# Editing a minibinder against a streptococcal GNAT acetyltransferase

Our target was a GNAT family acetyltransferase from Streptococcus, and the sequence used may represent just one domain of the protein.

Target sequence: MIDQLTVQEYQKEDTKVLPPLYKVLGYSAEKDELQSRLRDILVNPAYGCLVAEKESQILGFIGYAKLYFFVSTAFYYQILALAVSRNPRRQGIATSLMDKVKKIASQDGANDERLAAYAFYQNYVFRQTSLAFCEERRGG

The site combined the edge of a β-sheet, a neighbouring helix and several loops. Facing it was a minibinder of 85 residues.

Starting binder sequence: DPIISMTLIQSEVEDLVEAAEAFTKVFAPEVPVEEVLKVAKEILEKAKNNPGLPYIDSVKYKDIKIVISGIAGDKIDLTMALYKN

Modelled complex:
Amino acid sequence: MIDQLTVQEYQKEDTKVLPPLYKVLGYSAEKDELQSRLRDILVNPAYGCLVAEKESQILGFIGYAKLYFFVSTAFYYQILALAVSRNPRRQGIATSLMDKVKKIASQDGANDERLAAYAFYQNYVFRQTSLAFCEERRGG
Amino acid sequence: DPIISMTLIQSEVEDLVEAAEAFTKVFAPEVPVEEVLKVAKEILEKAKNNPGLPYIDSVKYKDIKIVISGIAGDKIDLTMALYKN
Repeated sequence: MIDQLTVQEYQKEDTKVLPPLYKVLGYSAEKDELQSRLRDILVNPAYGCLVAEKESQILGFIGYAKLYFFVSTAFYYQILALAVSRNPRRQGIATSLMDKVKKIASQDGANDERLAAYAFYQNYVFRQTSLAFCEERRGG
Repeated sequence: DPIISMTLIQSEVEDLVEAAEAFTKVFAPEVPVEEVLKVAKEILEKAKNNPGLPYIDSVKYKDIKIVISGIAGDKIDLTMALYKN
């Protein structure tokens, strides 16, 4: 099983190869700037960053966070960034990255009882966005 | 099981469609991915053609609901959230 795609946690040494992937996200930054940004993000243990590697090349990364609801004990995971090398895109890099996040979330104990709380907050957030949009139209 | 959602900002349509496909295949494999991509592409097209206006829709399949929203400015954002009733 030589040259398999692997997914592992971001390490400080990986930063040097991230600038091209950040350009996929439309974001241009120097290595030191990216390292500082990722350090600032990842000091909070609720945040994580994974990289996908094949043949000693970093081919993608995923950023995520564990989020809680203020009026419930429920939590969920949110993917906040995904960048995949445009060549080779068809090697299942995005699915491998997301598969690892799914495993992490499952091991952390996310469960079905949180579905009802999550659905409530999603509906509330979408209603607030819609109300703000309707207010602008009524103002006319 | 909405143990996961996804918000990707400042992206291109092609990258967002690929991400939506991967998200569906990994977190909601029982949902026909073609149905999710149809809705996602429609939302992204509407958002791209109407910058500043949010678009939202959902895909329901059995006891699963995937909510999909998009908004464009200079670039385009996509949010997907999965839950099970």

At the outset, the binder's first strand paired with the target's backbone at Y77 and I79, while its first helix lay against the target helix bearing A94, M98 and K102. Every structure and outcome described here came from computational prediction, not from measurement. Each design was compared with the parent, meaning the best design up to that point.

## V26E and L53F

The first design combined V26E with L53F, and the pair was predicted to be tolerated, leaving the parent in place. On the binder's first helix, E26 still reached target M98 and K102, but it lost T95 and brought a negative charge close to D99. In a binder loop, F53 gave up the leucine's contact with target F133. The binder also shifted, making new contacts with target L25 and Y27 that may have offset those costs.

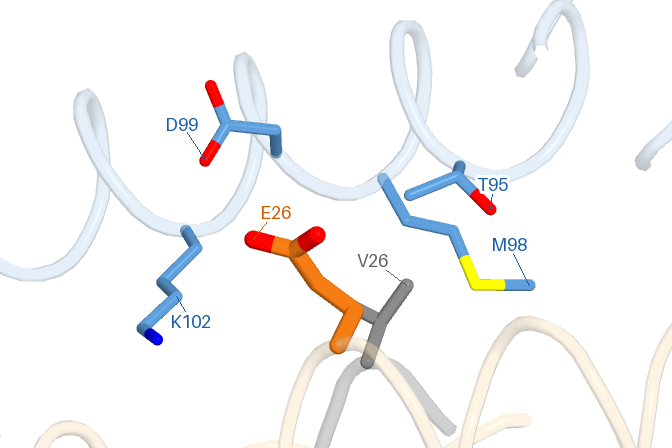
The V26E edit beside target T95, M98, D99 and K102, with the old side chain in gray, the new one in orange and target residues in blue. In every panel, a dashed line is a polar contact in that particular model; a bond that most other predictions lack is treated as absent in the text.

## E18Y

E18Y gave a better predicted binder, which became the parent. The glutamate, on the first helix, had made no lasting contact with the target. In an adjusted pose, the tyrosine lay against target V84, R89 and A94, and binder Q10 gained a hydrogen bond to the backbone of target L82. A broad aromatic ring probably suited this patch because it could cover small nonpolar side chains and the aliphatic stem of an arginine.

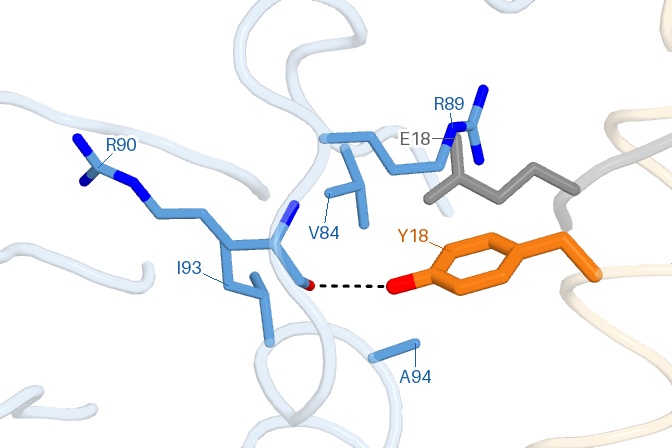
E18Y with target V84, R89, R90, I93 and A94.

## P2T and V26Y

Together, P2T and V26Y were predicted to be severely damaging. In the parent, P2 near the N-terminus had rested on target A105, S106 and A110, and binder V26 on target T95, M98, D99 and K102. The variant could not be placed reliably, so its contacts were unknown. A bulky ring may have crowded the meeting of the two helices, but losing the proline could also have been responsible.

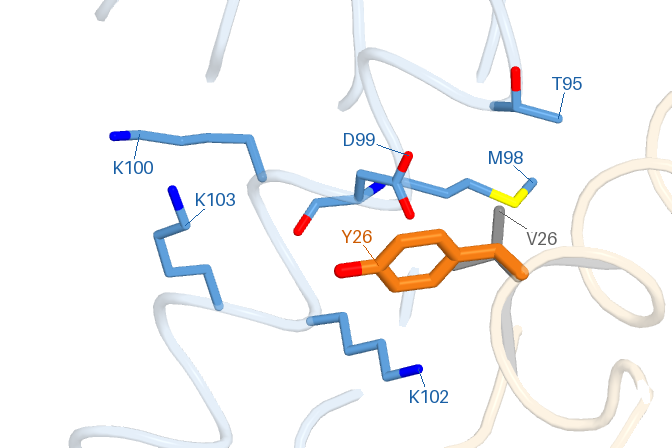
V26Y, with the variant laid onto the parent's pose, near target T95, M98, D99 and K102.

## S5K and L8A

With S5K and L8A, both in the first strand, we had a poorer predicted binder. K5 preserved the backbone pairing with target Y77 and I79 and added contacts with Y76, Q78 and Y118. Binder A8, however, no longer reached target A81 and L82, and the pose moved. Losing the leucine's nonpolar packing was a plausible cost, although the lysine could have contributed despite its extra contacts.

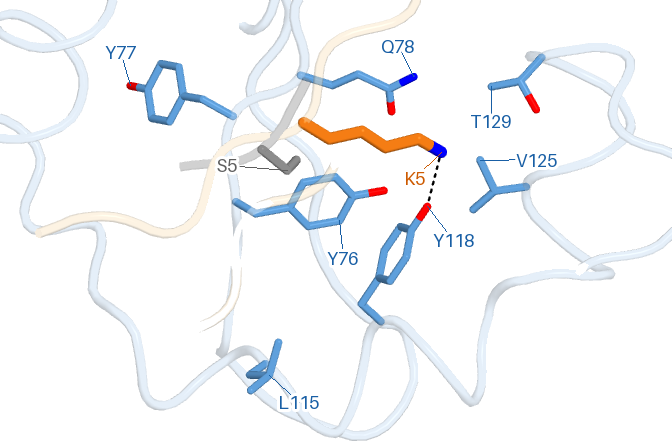
S5K among target Y76, Y77, Q78 and Y118.

## S5K and Q10G

Pairing S5K with Q10G was also predicted to be damaging. K5 again kept the strand pairing and lay against target Y76 and Q78. Farther along the binder strand, Q10 had touched target L25 and hydrogen-bonded to the backbone of L82, whereas glycine only grazed L25. Glycine may also have loosened the strand. Since both designs carrying K5 removed another contact, the lysine's own effect remained unresolved.

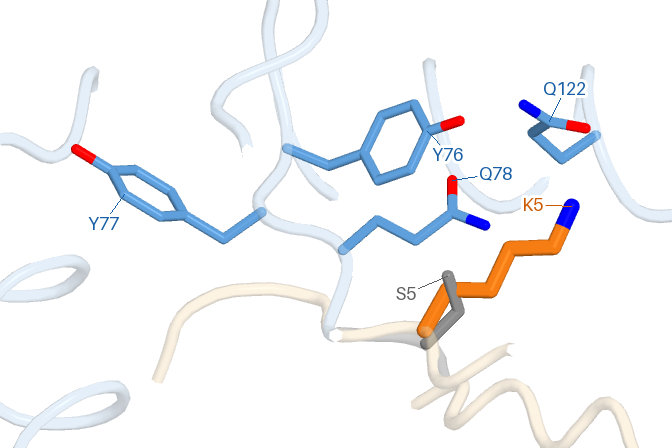
S5K, with the parent laid onto the new pose, beside target Y76, Y77, Q78 and Q122.

## D1S and P54E

The combination of D1S and P54E was predicted to be advantageous, and both edits were carried forward. At the binder's N-terminus, S1 brushed target A110 and N111, where the aspartate had brushed A110. In a binder loop, P54 had lacked a stable partner, and E54 came just within reach of target F126, R127 and T129. The pose shifted, and a glutamate near an arginine may have helped, but such faint contacts did not explain the gain.

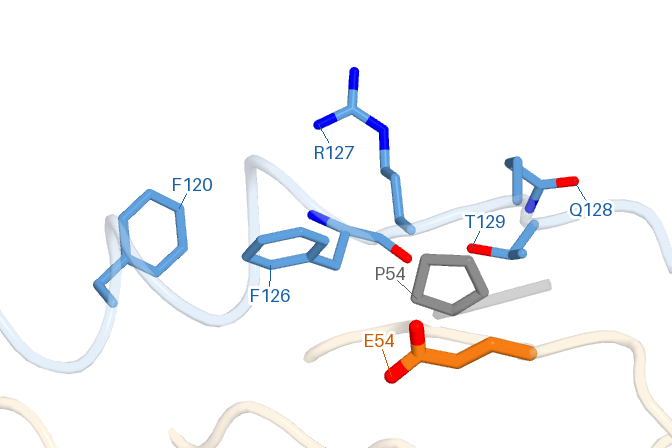
P54E near target F126, R127 and T129.

## I4V and Y18E

Introducing I4V and Y18E produced a far poorer predicted binder. In the first strand, I4 had nestled against target Y77 and I79, while the shorter valine scarcely reached Y77. Binder E18 formed a salt bridge with target R89 but surrendered the tyrosine's packing and its hydrogen bonds to the target backbone. The binder shifted and lost contacts with target L25 and Y27 as well. The charge pair apparently could not make up for these combined losses.

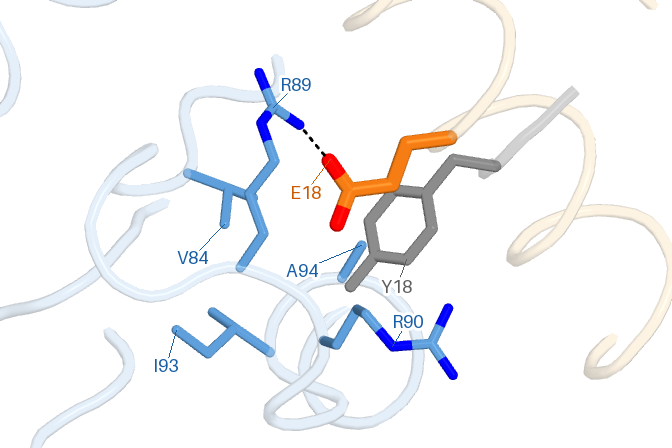
Y18E facing target V84, R89 and A94.

## I3T and L8V

The design carrying I3T and L8V was a poorer predicted binder. T3 still met target Y76 and L115, but lost the isoleucine's contacts with N111 and D112 and its backbone bonds to Y77 and A110. Binder V8 reached target A81 but not L82, and the pose changed. The result resembled that of the design containing L8A, suggesting that leucine's reach mattered, though neither shortening was tested alone.

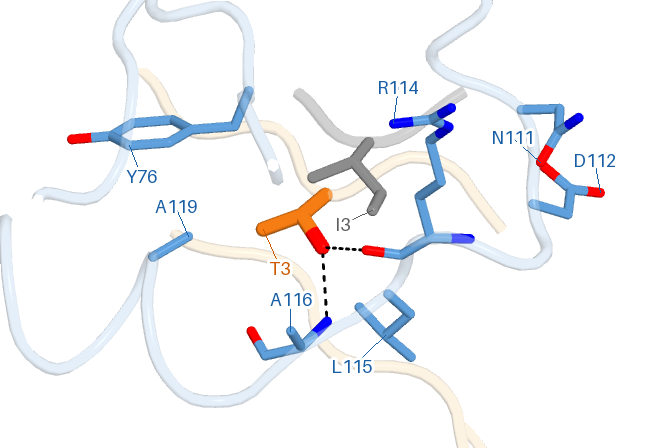
I3T surrounded by target Y76, N111, D112 and L115.

## I3G and L53D

I3G with L53D yielded a better predicted binder, and this design became the parent. G3 lost all the isoleucine's side-chain packing but retained a backbone hydrogen bond to target A110, which binder P2 now also touched. In the binder loop, L53 had only skimmed target L131, and D53 had no persistent contact. Glycine may have eased the backbone's fit, or aspartate may have suited an exposed loop; the two effects could not be separated.

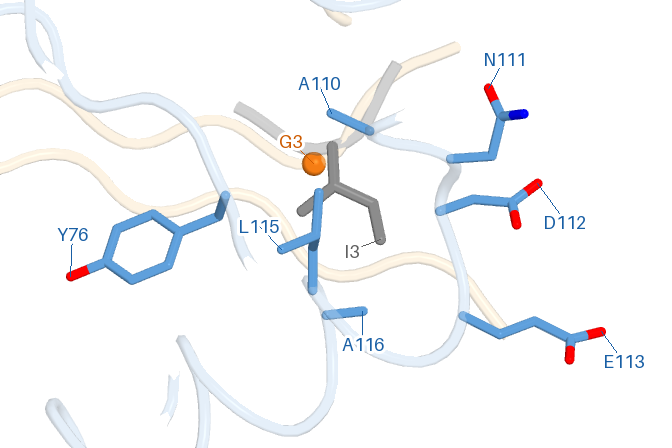
I3G beside target Y76, A110, N111, D112 and L115.

## F27Q and K75Y

Next came F27Q and K75Y, a pair predicted to be damaging. On the first helix, F27 had lain against target I79, M98 and K102. The glutamine barely reached K102, and binder I4 traded target Y77 for V101, K102 and A105. In a binder loop, Y75 reproduced the lysine's contacts with target G26 and Y27. The visible change was therefore at binder position 27, but that did not establish which edit carried the penalty.

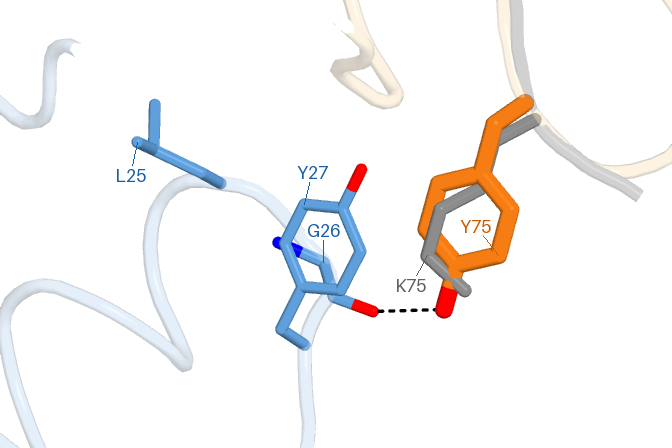
K75Y alongside target L25, G26 and Y27.

## A19P

On its own, A19P was predicted to be tolerated, but it was not retained. The alanine, in the first helix, had lightly touched target L82 and M98. Proline settled against L82, as did the neighbouring binder Y18. Proline lacks the backbone hydrogen that a helix normally uses for bonding, so closer packing may have balanced some strain.

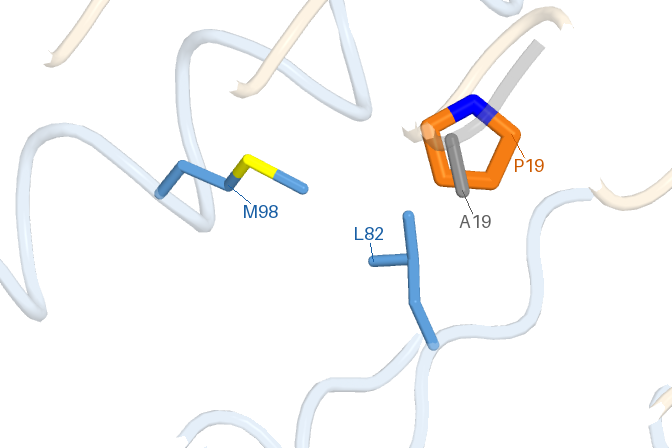
A19P with target L82 and M98.

## I56T

I56T left predicted binding about the same, and the parent stood. The isoleucine, in the binder's second strand, had rested on target F126, while the smaller, more polar threonine found no regular partner. That nonpolar contact, away from the paired strands, seemed to contribute little.

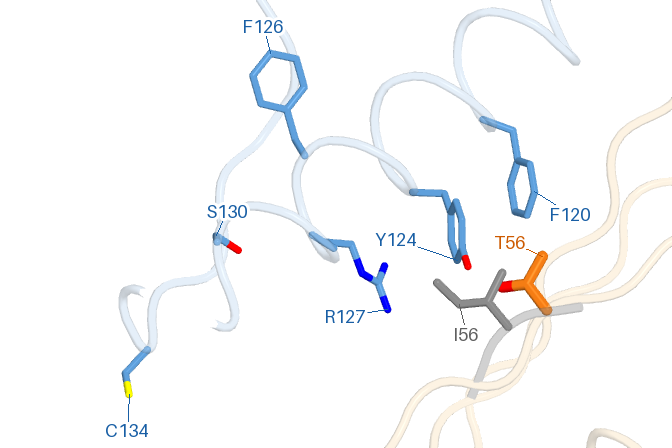
I56T near target F120, F126, R127 and S130.

## I9L and F27Y

A poorer predicted binder resulted from I9L and F27Y. Binder L9 kept the backbone hydrogen bond to target Y27. The binder's new tyrosine preserved the phenylalanine's contacts with target I79, M98 and K102, and added a hydrogen bond to the backbone of M98. Burying a hydroxyl in this largely nonpolar space may have cost more than the bond returned, although the edits were not separated.

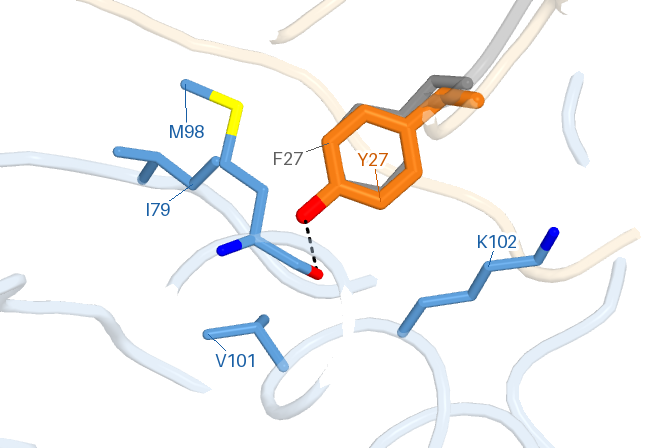
F27Y against target I79, M98, V101 and K102.

## I4V and Y18E in the G3, D53 background

Applied to the newer parent, I4V and Y18E were again predicted to be damaging, though less severely. V4 held on to target Y77 but lost I79. Binder E18 exchanged the ring's contacts with target V84 and A94 for a salt bridge to R89, and binder E14 and E21 paired with target R89 and R90, respectively. Once more, added charge pairs seemed an inadequate substitute for nonpolar packing, perhaps because water competes well for exposed charges.

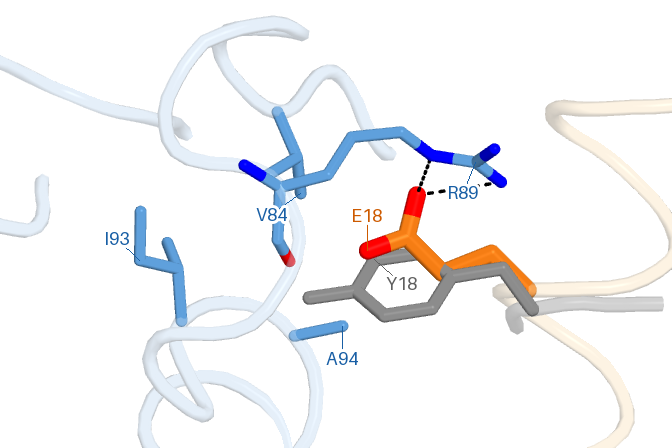
Y18E beside target V84, R89, I93 and A94.

## I4L and S11R

Combining I4L with S11R made a poorer predicted binder. L4 touched target Y77 and I79, as the isoleucine had. Just past the binder's first strand, R11 engaged target G26 in place of the serine's backbone bond to L25, and binder I9 lost its bond to target Y27. The cost may have come from this rearranged backbone bonding, or from leucine's weaker preference for strands.

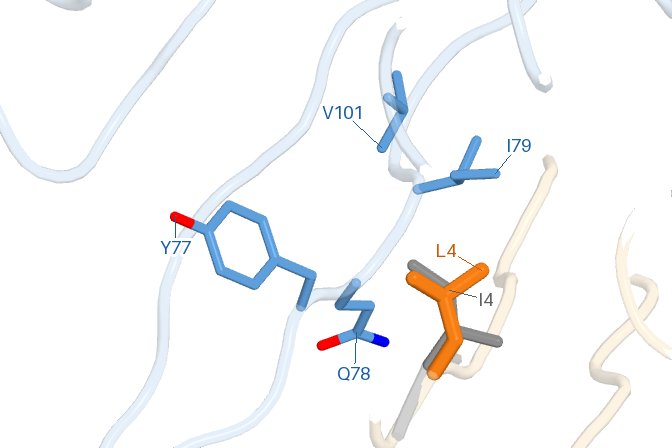
I4L with target Y77, Q78, I79 and V101.

## I9L and Y83S

I9L and Y83S were predicted to be tolerated together, and neither was carried forward. L9 again maintained the backbone bond to target Y27. In the binder's fourth strand, S83 lost the tyrosine's contacts with target A119 and N123, which therefore looked dispensable. The result also made F27Y the likelier source of the penalty in the earlier design containing I9L.

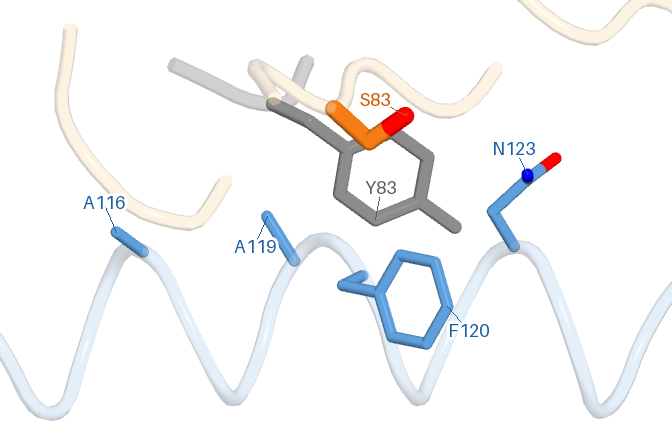
Y83S near target A116, A119, F120 and N123.

## G3V

G3V gave neither a better nor a poorer predicted binder, so glycine stayed. The valine touched target A116, but the backbone bond to target A110 disappeared, along with binder P2's contact there. A gain in side-chain packing may simply have cancelled a loss in backbone fit.

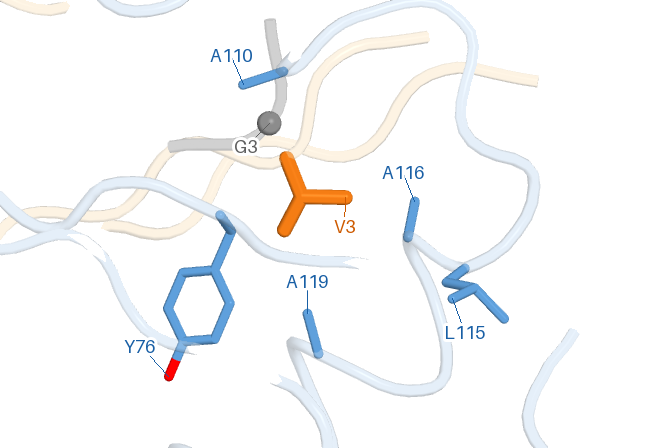
G3V among target Y76, A110, L115 and A116.

## M6F

The single edit M6F was predicted to be damaging. In the middle of the binder's pairing strand, both side chains lay against target I79, so the contacts offered no explanation. Flexible methionine may have fitted a space that a rigid ring filled awkwardly.

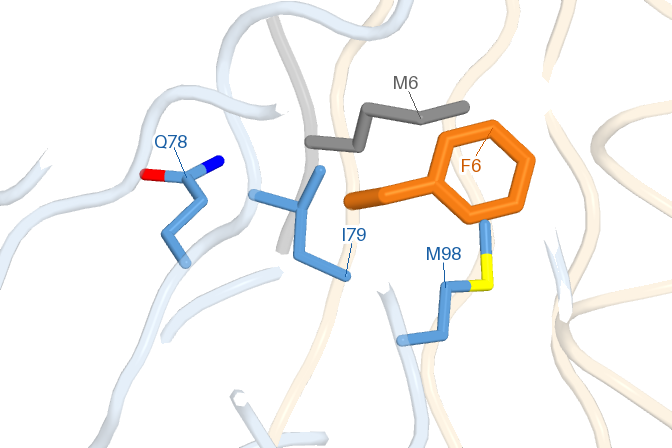
M6F next to target Q78, I79 and M98.

## F27N

F27N was predicted to be tolerated, and the parent was kept. The asparagine lost the ring's contacts with target I79 and M98 and only grazed K102. Other binder residues may have compensated, as M6 reached target M98 and I4 left target Y77 for K102 and A105. The ring thus appeared replaceable, so its loss alone was unlikely to explain the earlier result with F27Q and K75Y.

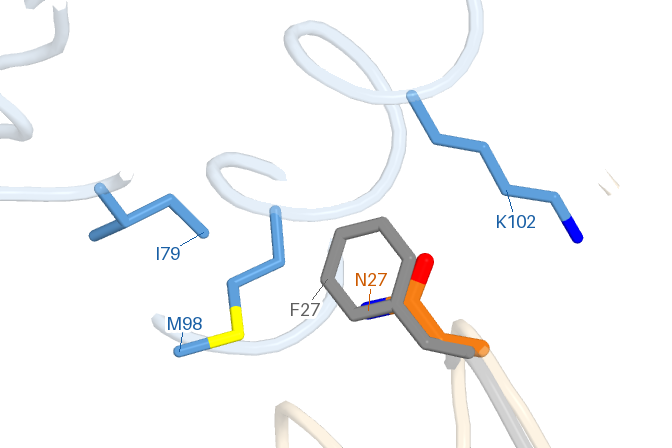
F27N with target I79, M98 and K102.

## D1S, I3G, E18Y, L53D and P54E together

The best design overall carried E18Y, then D1S with P54E, then I3G with L53D. It was a far better predicted binder than the starting design, and its interface was modelled with confidence.

Final binder sequence: SPGISMTLIQSEVEDLVYAAEAFTKVFAPEVPVEEVLKVAKEILEKAKNNPGDEYIDSVKYKDIKIVISGIAGDKIDLTMALYKN

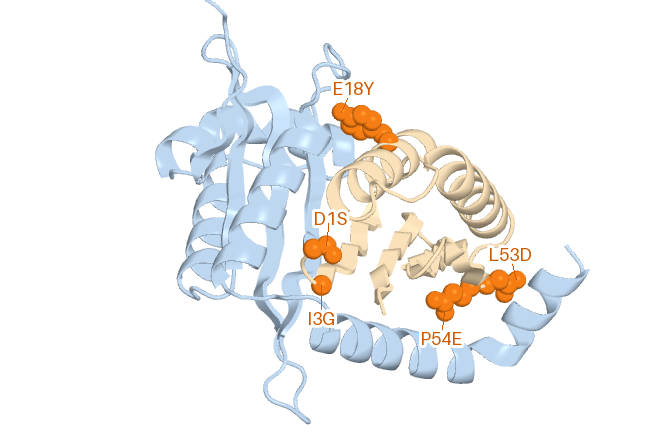
The whole final complex, with the target in pale blue, the binder in pale orange and the side chains that differ from the start as orange spheres.

## What this target wanted from a binder

The predictions favored a binder strand paired with the target's backbone at Y77 and I79, continuing into backbone bonds with target L25 and Y27. Along that stretch of the binder, they preferred isoleucine at position 4, flexible methionine at 6, a leucine at 8 long enough to reach target L82, a hydrogen-bonding glutamine at 10 and a small serine at 11. Of these preferences, only the methionine was tested in isolation.

On the binder's first helix, the clearest preference was for tyrosine at 18, covering target V84 and A94. Compact V26 sat against the target helix around M98, where a design with glutamate was tolerated and one with tyrosine fared far worse. Binder position 27 accepted either phenylalanine or asparagine. Toward the margins, the favored design had small residues at 1 and 3 and acidic ones at 53 and 54, all introduced in pairs, while the contacts made by binder I56 and Y83 seemed optional.

The predictions argued against a ring at binder position 6, and against designs that shortened the side chains at 4, 8 or 10, put long basic residues at 5 or 11, or placed tyrosine at 26, 27 or 75, although paired edits left individual blame uncertain. They also disfavored giving up the nonpolar packing at binder positions 4 and 18, even when new salt bridges appeared in its place.